# A minibinder against UPF0292 protein GKB99_02060

Target, the archaeal UPF0292 protein GKB99_02060 (possibly a single domain of it): MEDSDRLLKIEQIICEIKDLSSEGAVIIVEGKKDREALKELGISDRILLASSFPLLNFAEDVSRKTNKAIIITDWDSRGEKIAKNISAYLRASGTKPNNLIRNKIKKLVQKEIKDVEGLSGYVNKLRVEVYNQHYP

Starting binder, 73 residues: MSKLDRYLAASDRPLSRAARRAIDQLAARQGGEPRVTAEFIDSVVSGYLDEAGDDADDEFIVYMAQINRALRQ

## The site

The site spans two parts of the target. In one, the loop residues F53 and P54 lead into a helix carrying L55, L56, N57 and E60. The other is a helix presenting K81, K84, N85, A88, Y89, R91 and A92. The starting binder meets them mainly through its helices 3 and 4.

Every structure and outcome here is a model prediction, and none is an experimental result. Each variant is made from the running best and compared with it. Mutations always refer to the binder.

## Helix 3 and the edges of the interface

L49R+R72T appears to have no real effect on predicted binding. The binder's L49 rests against target N85 and A88. Arginine instead lies along K81, K84 and N85 and hydrogen-bonds to N85, at the price of a positive charge near K84. Threonine at binder position 72 gives up the salt bridge to target D61, while the binder's E59 gains one to R91. Gains and losses may cancel, and the starting design remains the running best.

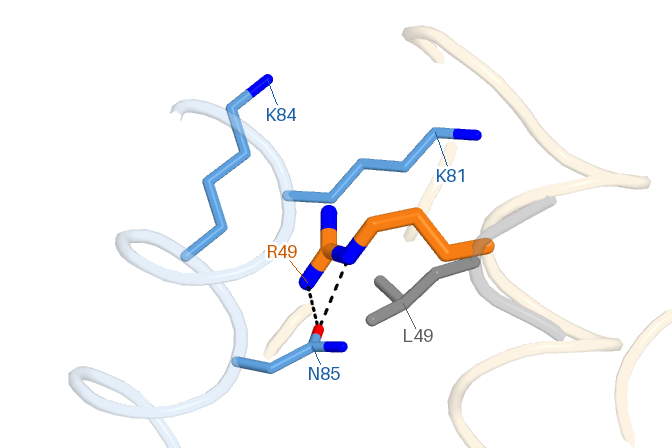
L49R beside target K81, K84 and N85, with the old binder laid onto the new pose, the old side chain gray, the new one orange and target residues blue. Only one of the repeated predictions is pictured each time, with dashes for its possible hydrogen bonds; the text goes by what most predictions agree on, which may be fewer bonds.

Carrying Q25E+G47R, the binder is predicted to bind better than the running best. Neither position, in helix 2 and helix 3 respectively, touches the target steadily before or after. The contacts do not explain the gain, and neither mutation can be credited alone. Both are carried forward.

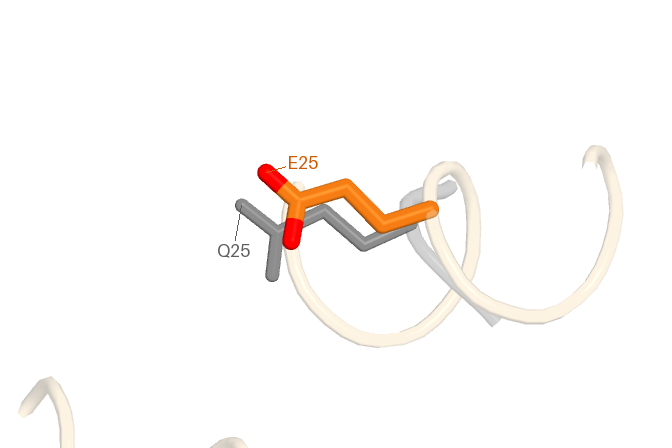
Q25E, with no target residue close enough to draw.

After I61Y+N68E, the modelled binder likely binds far more loosely. In helix 4, the binder's I61 had leaned on target A88, while its N68 touched L56 and hydrogen-bonded to N57. The variant has no reliable placement on the target. Tyrosine may be too bulky for the space over A88, but the effects of the two mutations cannot be separated.

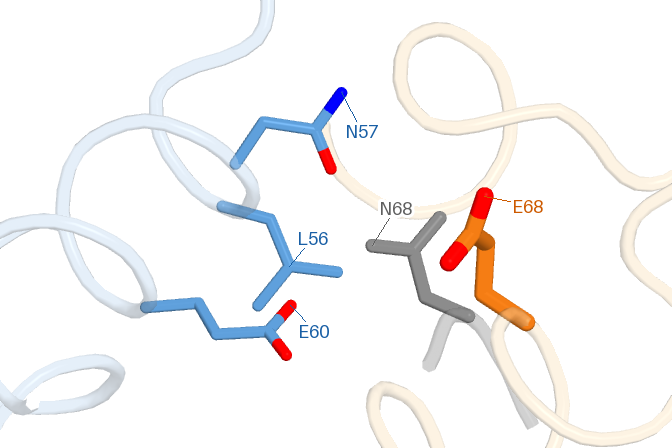
N68E near target L56, N57 and E60, with the variant laid onto the earlier design's pose.

The predicted outcome of S46D is no real change in binding. The binder's serine hydrogen-bonds to target K81 and N85. Aspartate keeps the bond to N85 and forms a salt bridge with K81, a natural fit for an acid facing a lysine. Nearby, the binder's D42 loses its bond to the target L56 backbone, which may offset any benefit. Serine stays.

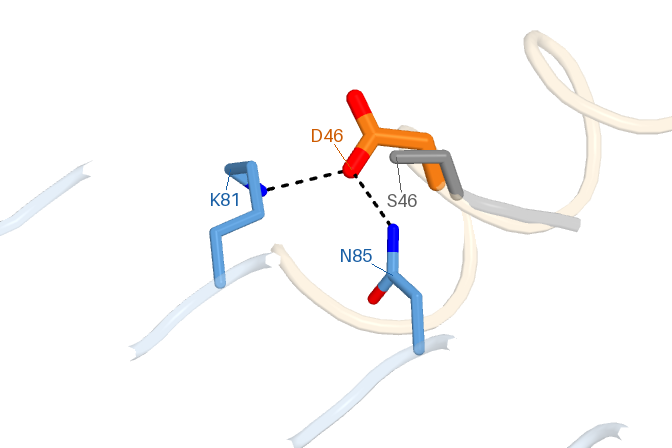
S46D with target K81 and N85.

## Helix 3 along target P54 and Y89

In the model, D42W+L49R appears to compromise binding severely. The binder's D42 had nestled against target P54 and Y89, hydrogen-bonding to Y89 and the L56 backbone, while its L49 covered N85 and A88. The variant finds no dependable pose. Since L49R was tolerated alongside R72T, suspicion falls on the tryptophan, which is much larger than aspartate and cannot accept the same hydrogen bonds.

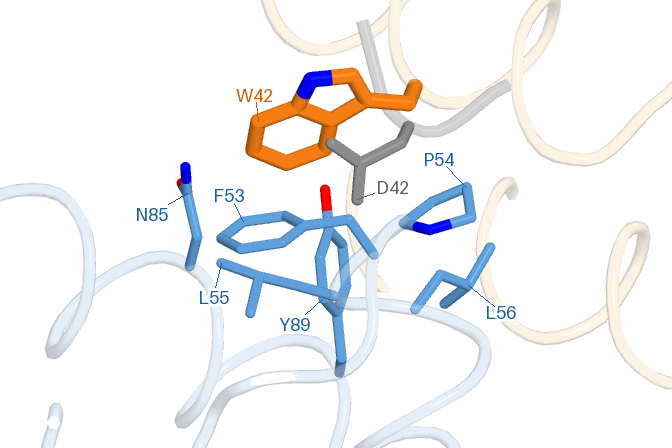
D42W with target F53, P54, L55, L56, N85 and Y89.

For E39P+S46A, the predicted binding verdict is unfavorable. The binder's E39 touches target F53, and proline reaches both F53 and P54. Alanine at 46, however, loses the hydrogen bonds to target K81 and N85 and only grazes the surface. Those lost bonds could be responsible, as could the strain proline tends to put on a helix. Neither mutation is kept.

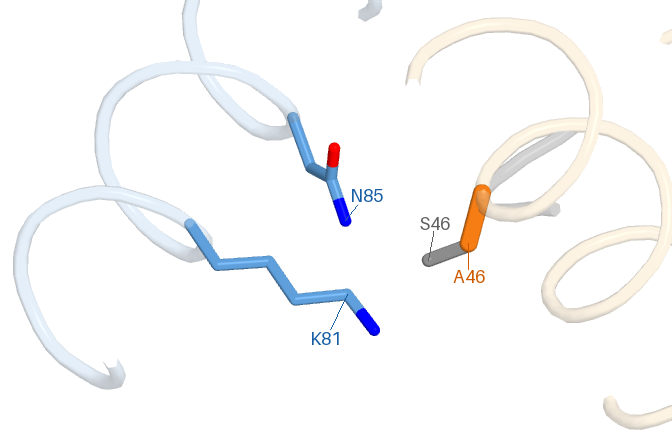
S46A with target K81 and N85.

I41F+D42T appears to impair predicted binding. The binder's I41 sits against target L56, which phenylalanine hardly reaches despite its size. Threonine at 42 keeps the bond to the target L56 backbone and stays against Y89, but loses the P54 contact and part of the hydrogen bonding to Y89. Both changes loosen the local fit, so either may contribute.

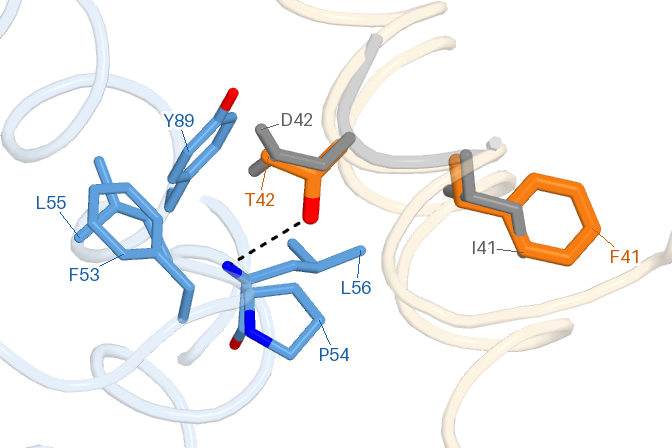
I41F+D42T with target F53, P54, L55, L56 and Y89.

With E39D, the binder is unchanged in predicted binding relative to the running best. The shorter acid leaves target F53 and merely brushes P54. This suggests that the glutamate's contact with F53 contributes little. The running best keeps E39.

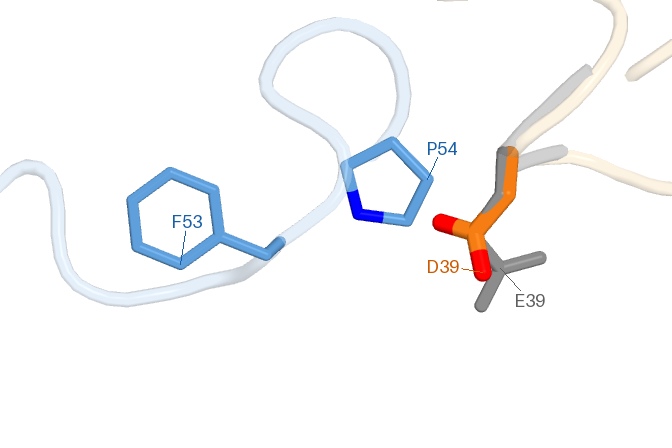
E39D with target F53 and P54.

After D42L, the binder is expected to bind far more loosely. No convincing pose remains, and this time position 42 is the only change. Leucine is roughly the shape of aspartate but cannot accept hydrogen bonds from the target backbone or the Y89 hydroxyl. The inference is that this spot needs a polar partner, despite its hydrophobic surroundings.

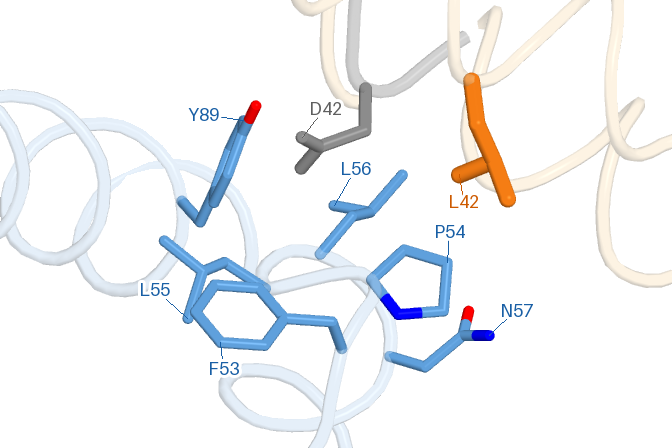
D42L with target F53, P54, L55, L56, N57 and Y89.

## The binder's loops and the faces of helices 3 and 4

The predicted outcome of E33G is a large gain in binding. This binder loop position has no lasting target contact as either residue. Elsewhere, the binder's I41 slips off target L56 and its R72 eases away from E60, so the contacts offer no explanation. Glycine might let the loop turn more comfortably ahead of helix 3, though that is conjecture. E33G joins Q25E+G47R in the running best.

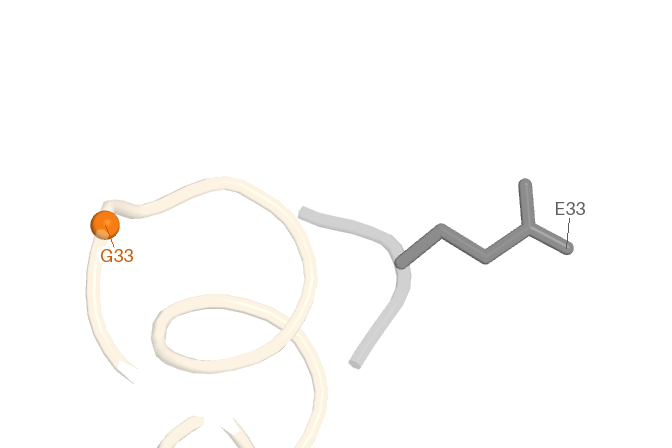
E33G, with the old binder laid onto the new pose and no target residue near enough to show.

Per the prediction, L49A appears to weaken binding greatly. The binder's leucine covers target N85 and A88, whereas alanine scarcely meets N85. The pose shifts, and the binder's D42 loses its bond to the target L56 backbone while its S46 loses the bond to N85. Position 49 seems to need enough length to brace helix 3 against the target, which both leucine and arginine can supply.

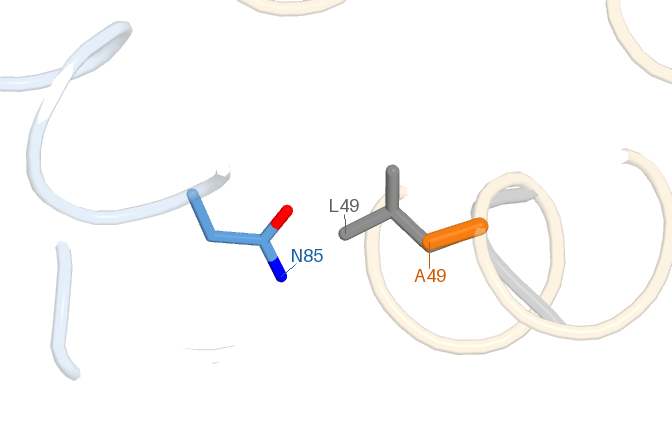
L49A beside target N85, with the old binder laid onto the new pose.

Looking at N68T, the computed binding verdict is unfavorable. The binder's asparagine touches target L56 and hydrogen-bonds to N57, while threonine contacts P54 instead. The binder's D42 also loses its bonds to target Y89 and the L56 backbone. A short, branched side chain may sit poorly beside L56, with effects that spread to helix 3. The mutation is dropped.

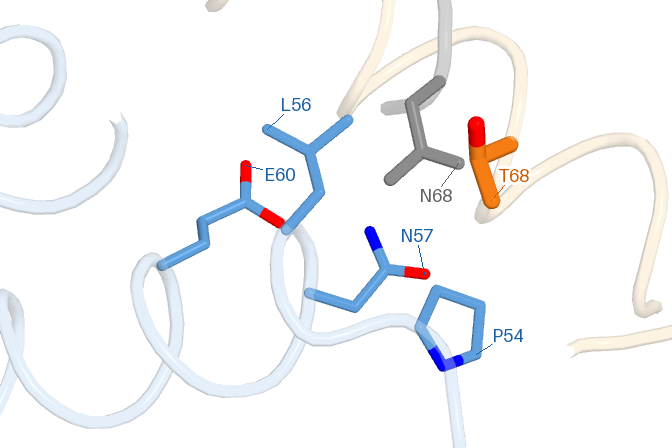
N68T with target P54, L56, N57 and E60.

D42V appears to impair predicted binding severely. In the running best, the binder's aspartate hydrogen-bonds to target Y89 and the backbone of L55 and L56. Valine touches P54 and L56 but makes none of those bonds, and the binder's S46 loses its bonds to K81 and N85 too. As with leucine, nonpolar contact seems unable to replace the carboxylate.

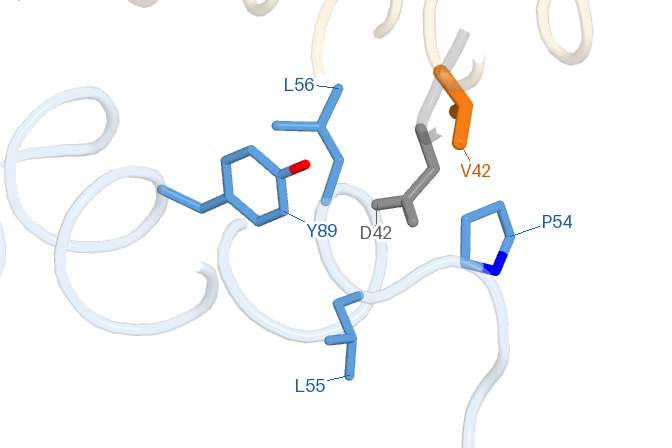
D42V with target P54, L55, L56 and Y89.

Carrying L49N+R72K, the binder is predicted to bind far worse than the running best. Asparagine at 49 hydrogen-bonds to target N85 and K84 but gives up leucine's contact with A88. Lysine at 72 keeps the salt bridge to target E60 and loses the one to D61. Since shortening position 49 was costly alone and R72T was tolerated in a pair, asparagine is the likelier cause, though this variant does not isolate it.

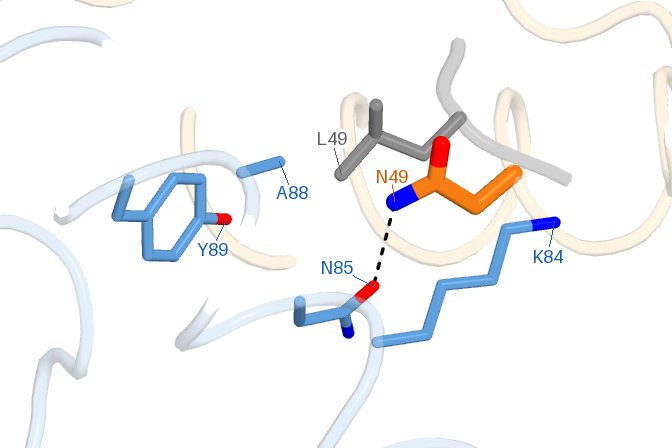
L49N with target K84, N85, A88 and Y89.

After E39Y+N68E, the modelled binder likely binds tighter. Binder position 39 moves from target P54 to F53, where tyrosine offers an aromatic partner. Glutamate at 68 stays against target L56, but loses the N57 hydrogen bond and brings a like charge near E60. The pose shifts: the binder's A38 and I41 gain contact with L56 and its D42 with L55, while its S46 loses its hydrogen bonds and L49 leaves A88.

Fuller coverage of the target's hydrophobic patch may outweigh those losses, although neither mutation can claim the gain alone. Both are carried forward. The result also points toward I61Y as the trouble in the earlier pairing with N68E.

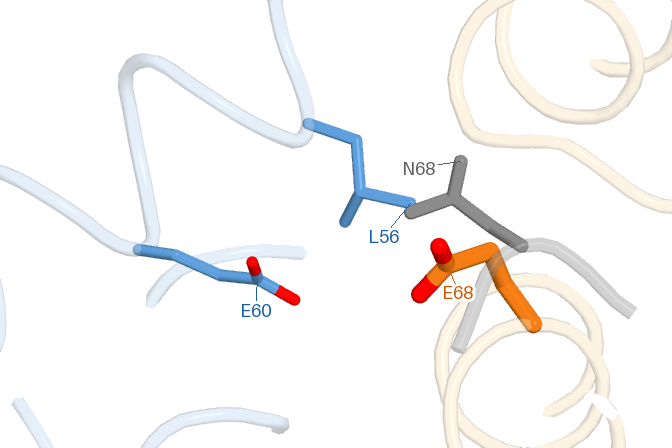
N68E beside target L56 and E60, with the old binder laid onto the new pose.

The predicted outcome of D50E+I61L is a large loss of binding. Glutamate at binder position 50 preserves the salt bridge to target K81. At 61, isoleucine contacts target A88 and Y89, while leucine contacts Y89 and A92. The pose shifts, taking the binder's A38 and I41 off L56 and its D42 off L55. The altered branching at 61 is a plausible cause, but the longer acid cannot be excluded.

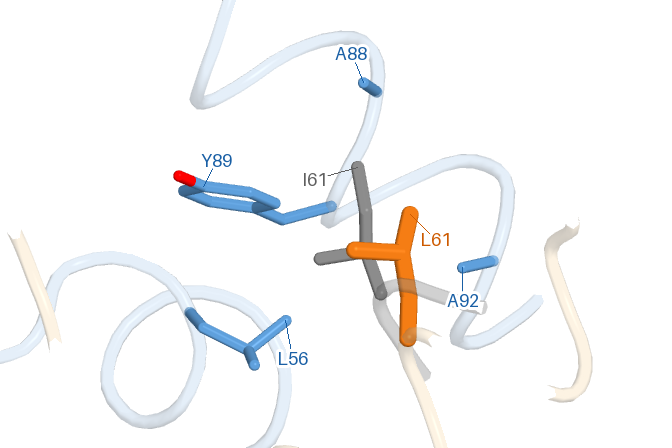
I61L with target L56, A88, Y89 and A92, with the old binder laid onto the new pose.

In the model, A38Y+D42S appears to compromise binding heavily. The binder's small A38 had fitted against target P54 and L56, next to the hydrogen bonds from D42 to Y89 and the L55 backbone. The variant cannot be placed with any certainty. Tyrosine may crowd the target loop, and serine may be too short to stand in for aspartate.

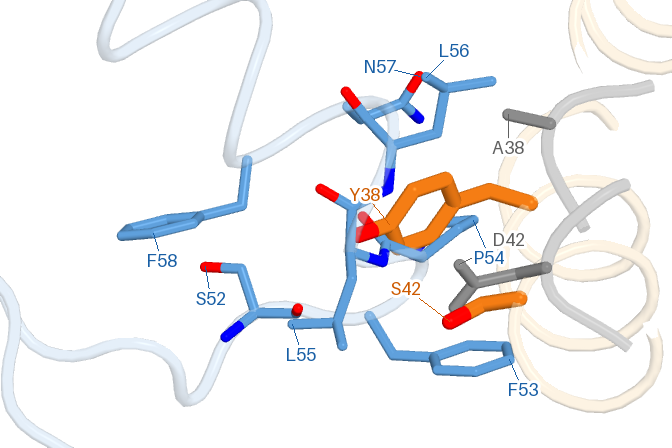
A38Y+D42S near target S52, F53, P54, L55, L56, N57 and F58, with the variant laid onto the earlier design's pose.

## The final interface

The best design overall carries Q25E+E33G+E39Y+G47R+N68E. It is predicted to bind far better than the start, and its interface is modelled with confidence.

Final binder: MSKLDRYLAASDRPLSRAARRAIDELAARQGGGPRVTAYFIDSVVSRYLDEAGDDADDEFIVYMAQIERALRQ

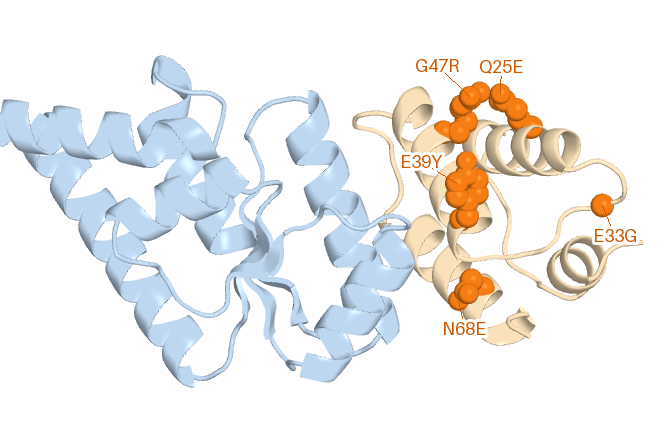
The whole final complex, with the target pale blue, the binder pale orange and side chains that differ from the start shown as orange spheres.

## What the target wants

The predictions favor, above all, an aspartate at binder position 42, accepting hydrogen bonds from target Y89 and the backbone around L55 and L56. Every variant replacing it fares worse, and leucine and valine are each very costly alone. Around it, the favored design covers the target's F53, P54 and L56 with a small A38, an aromatic Y39 and an aliphatic I41. Position 68 does best when it stays against L56, as asparagine and glutamate do and threonine does not.

Along the target's other helix, the predictions favor a long side chain at binder position 49 over N85, and isoleucine at 61 against A88 and Y89, flanked by V45, V62 and A65. The evidence for I61 comes only from paired mutations. Complementary charges line the rim, with binder D50, D58, E59 and R72 facing target K81, K84, R91 and E60 respectively, although adding a salt bridge through S46D brings no predicted gain.

The favored design also keeps G33 and the E25 and R47 pair, whose benefit is not explained by contacts. The predictions argue against nonpolar residues at 42, short residues at 49 and threonine at 68, and more tentatively against aromatic bulk at 38, 41 or 61.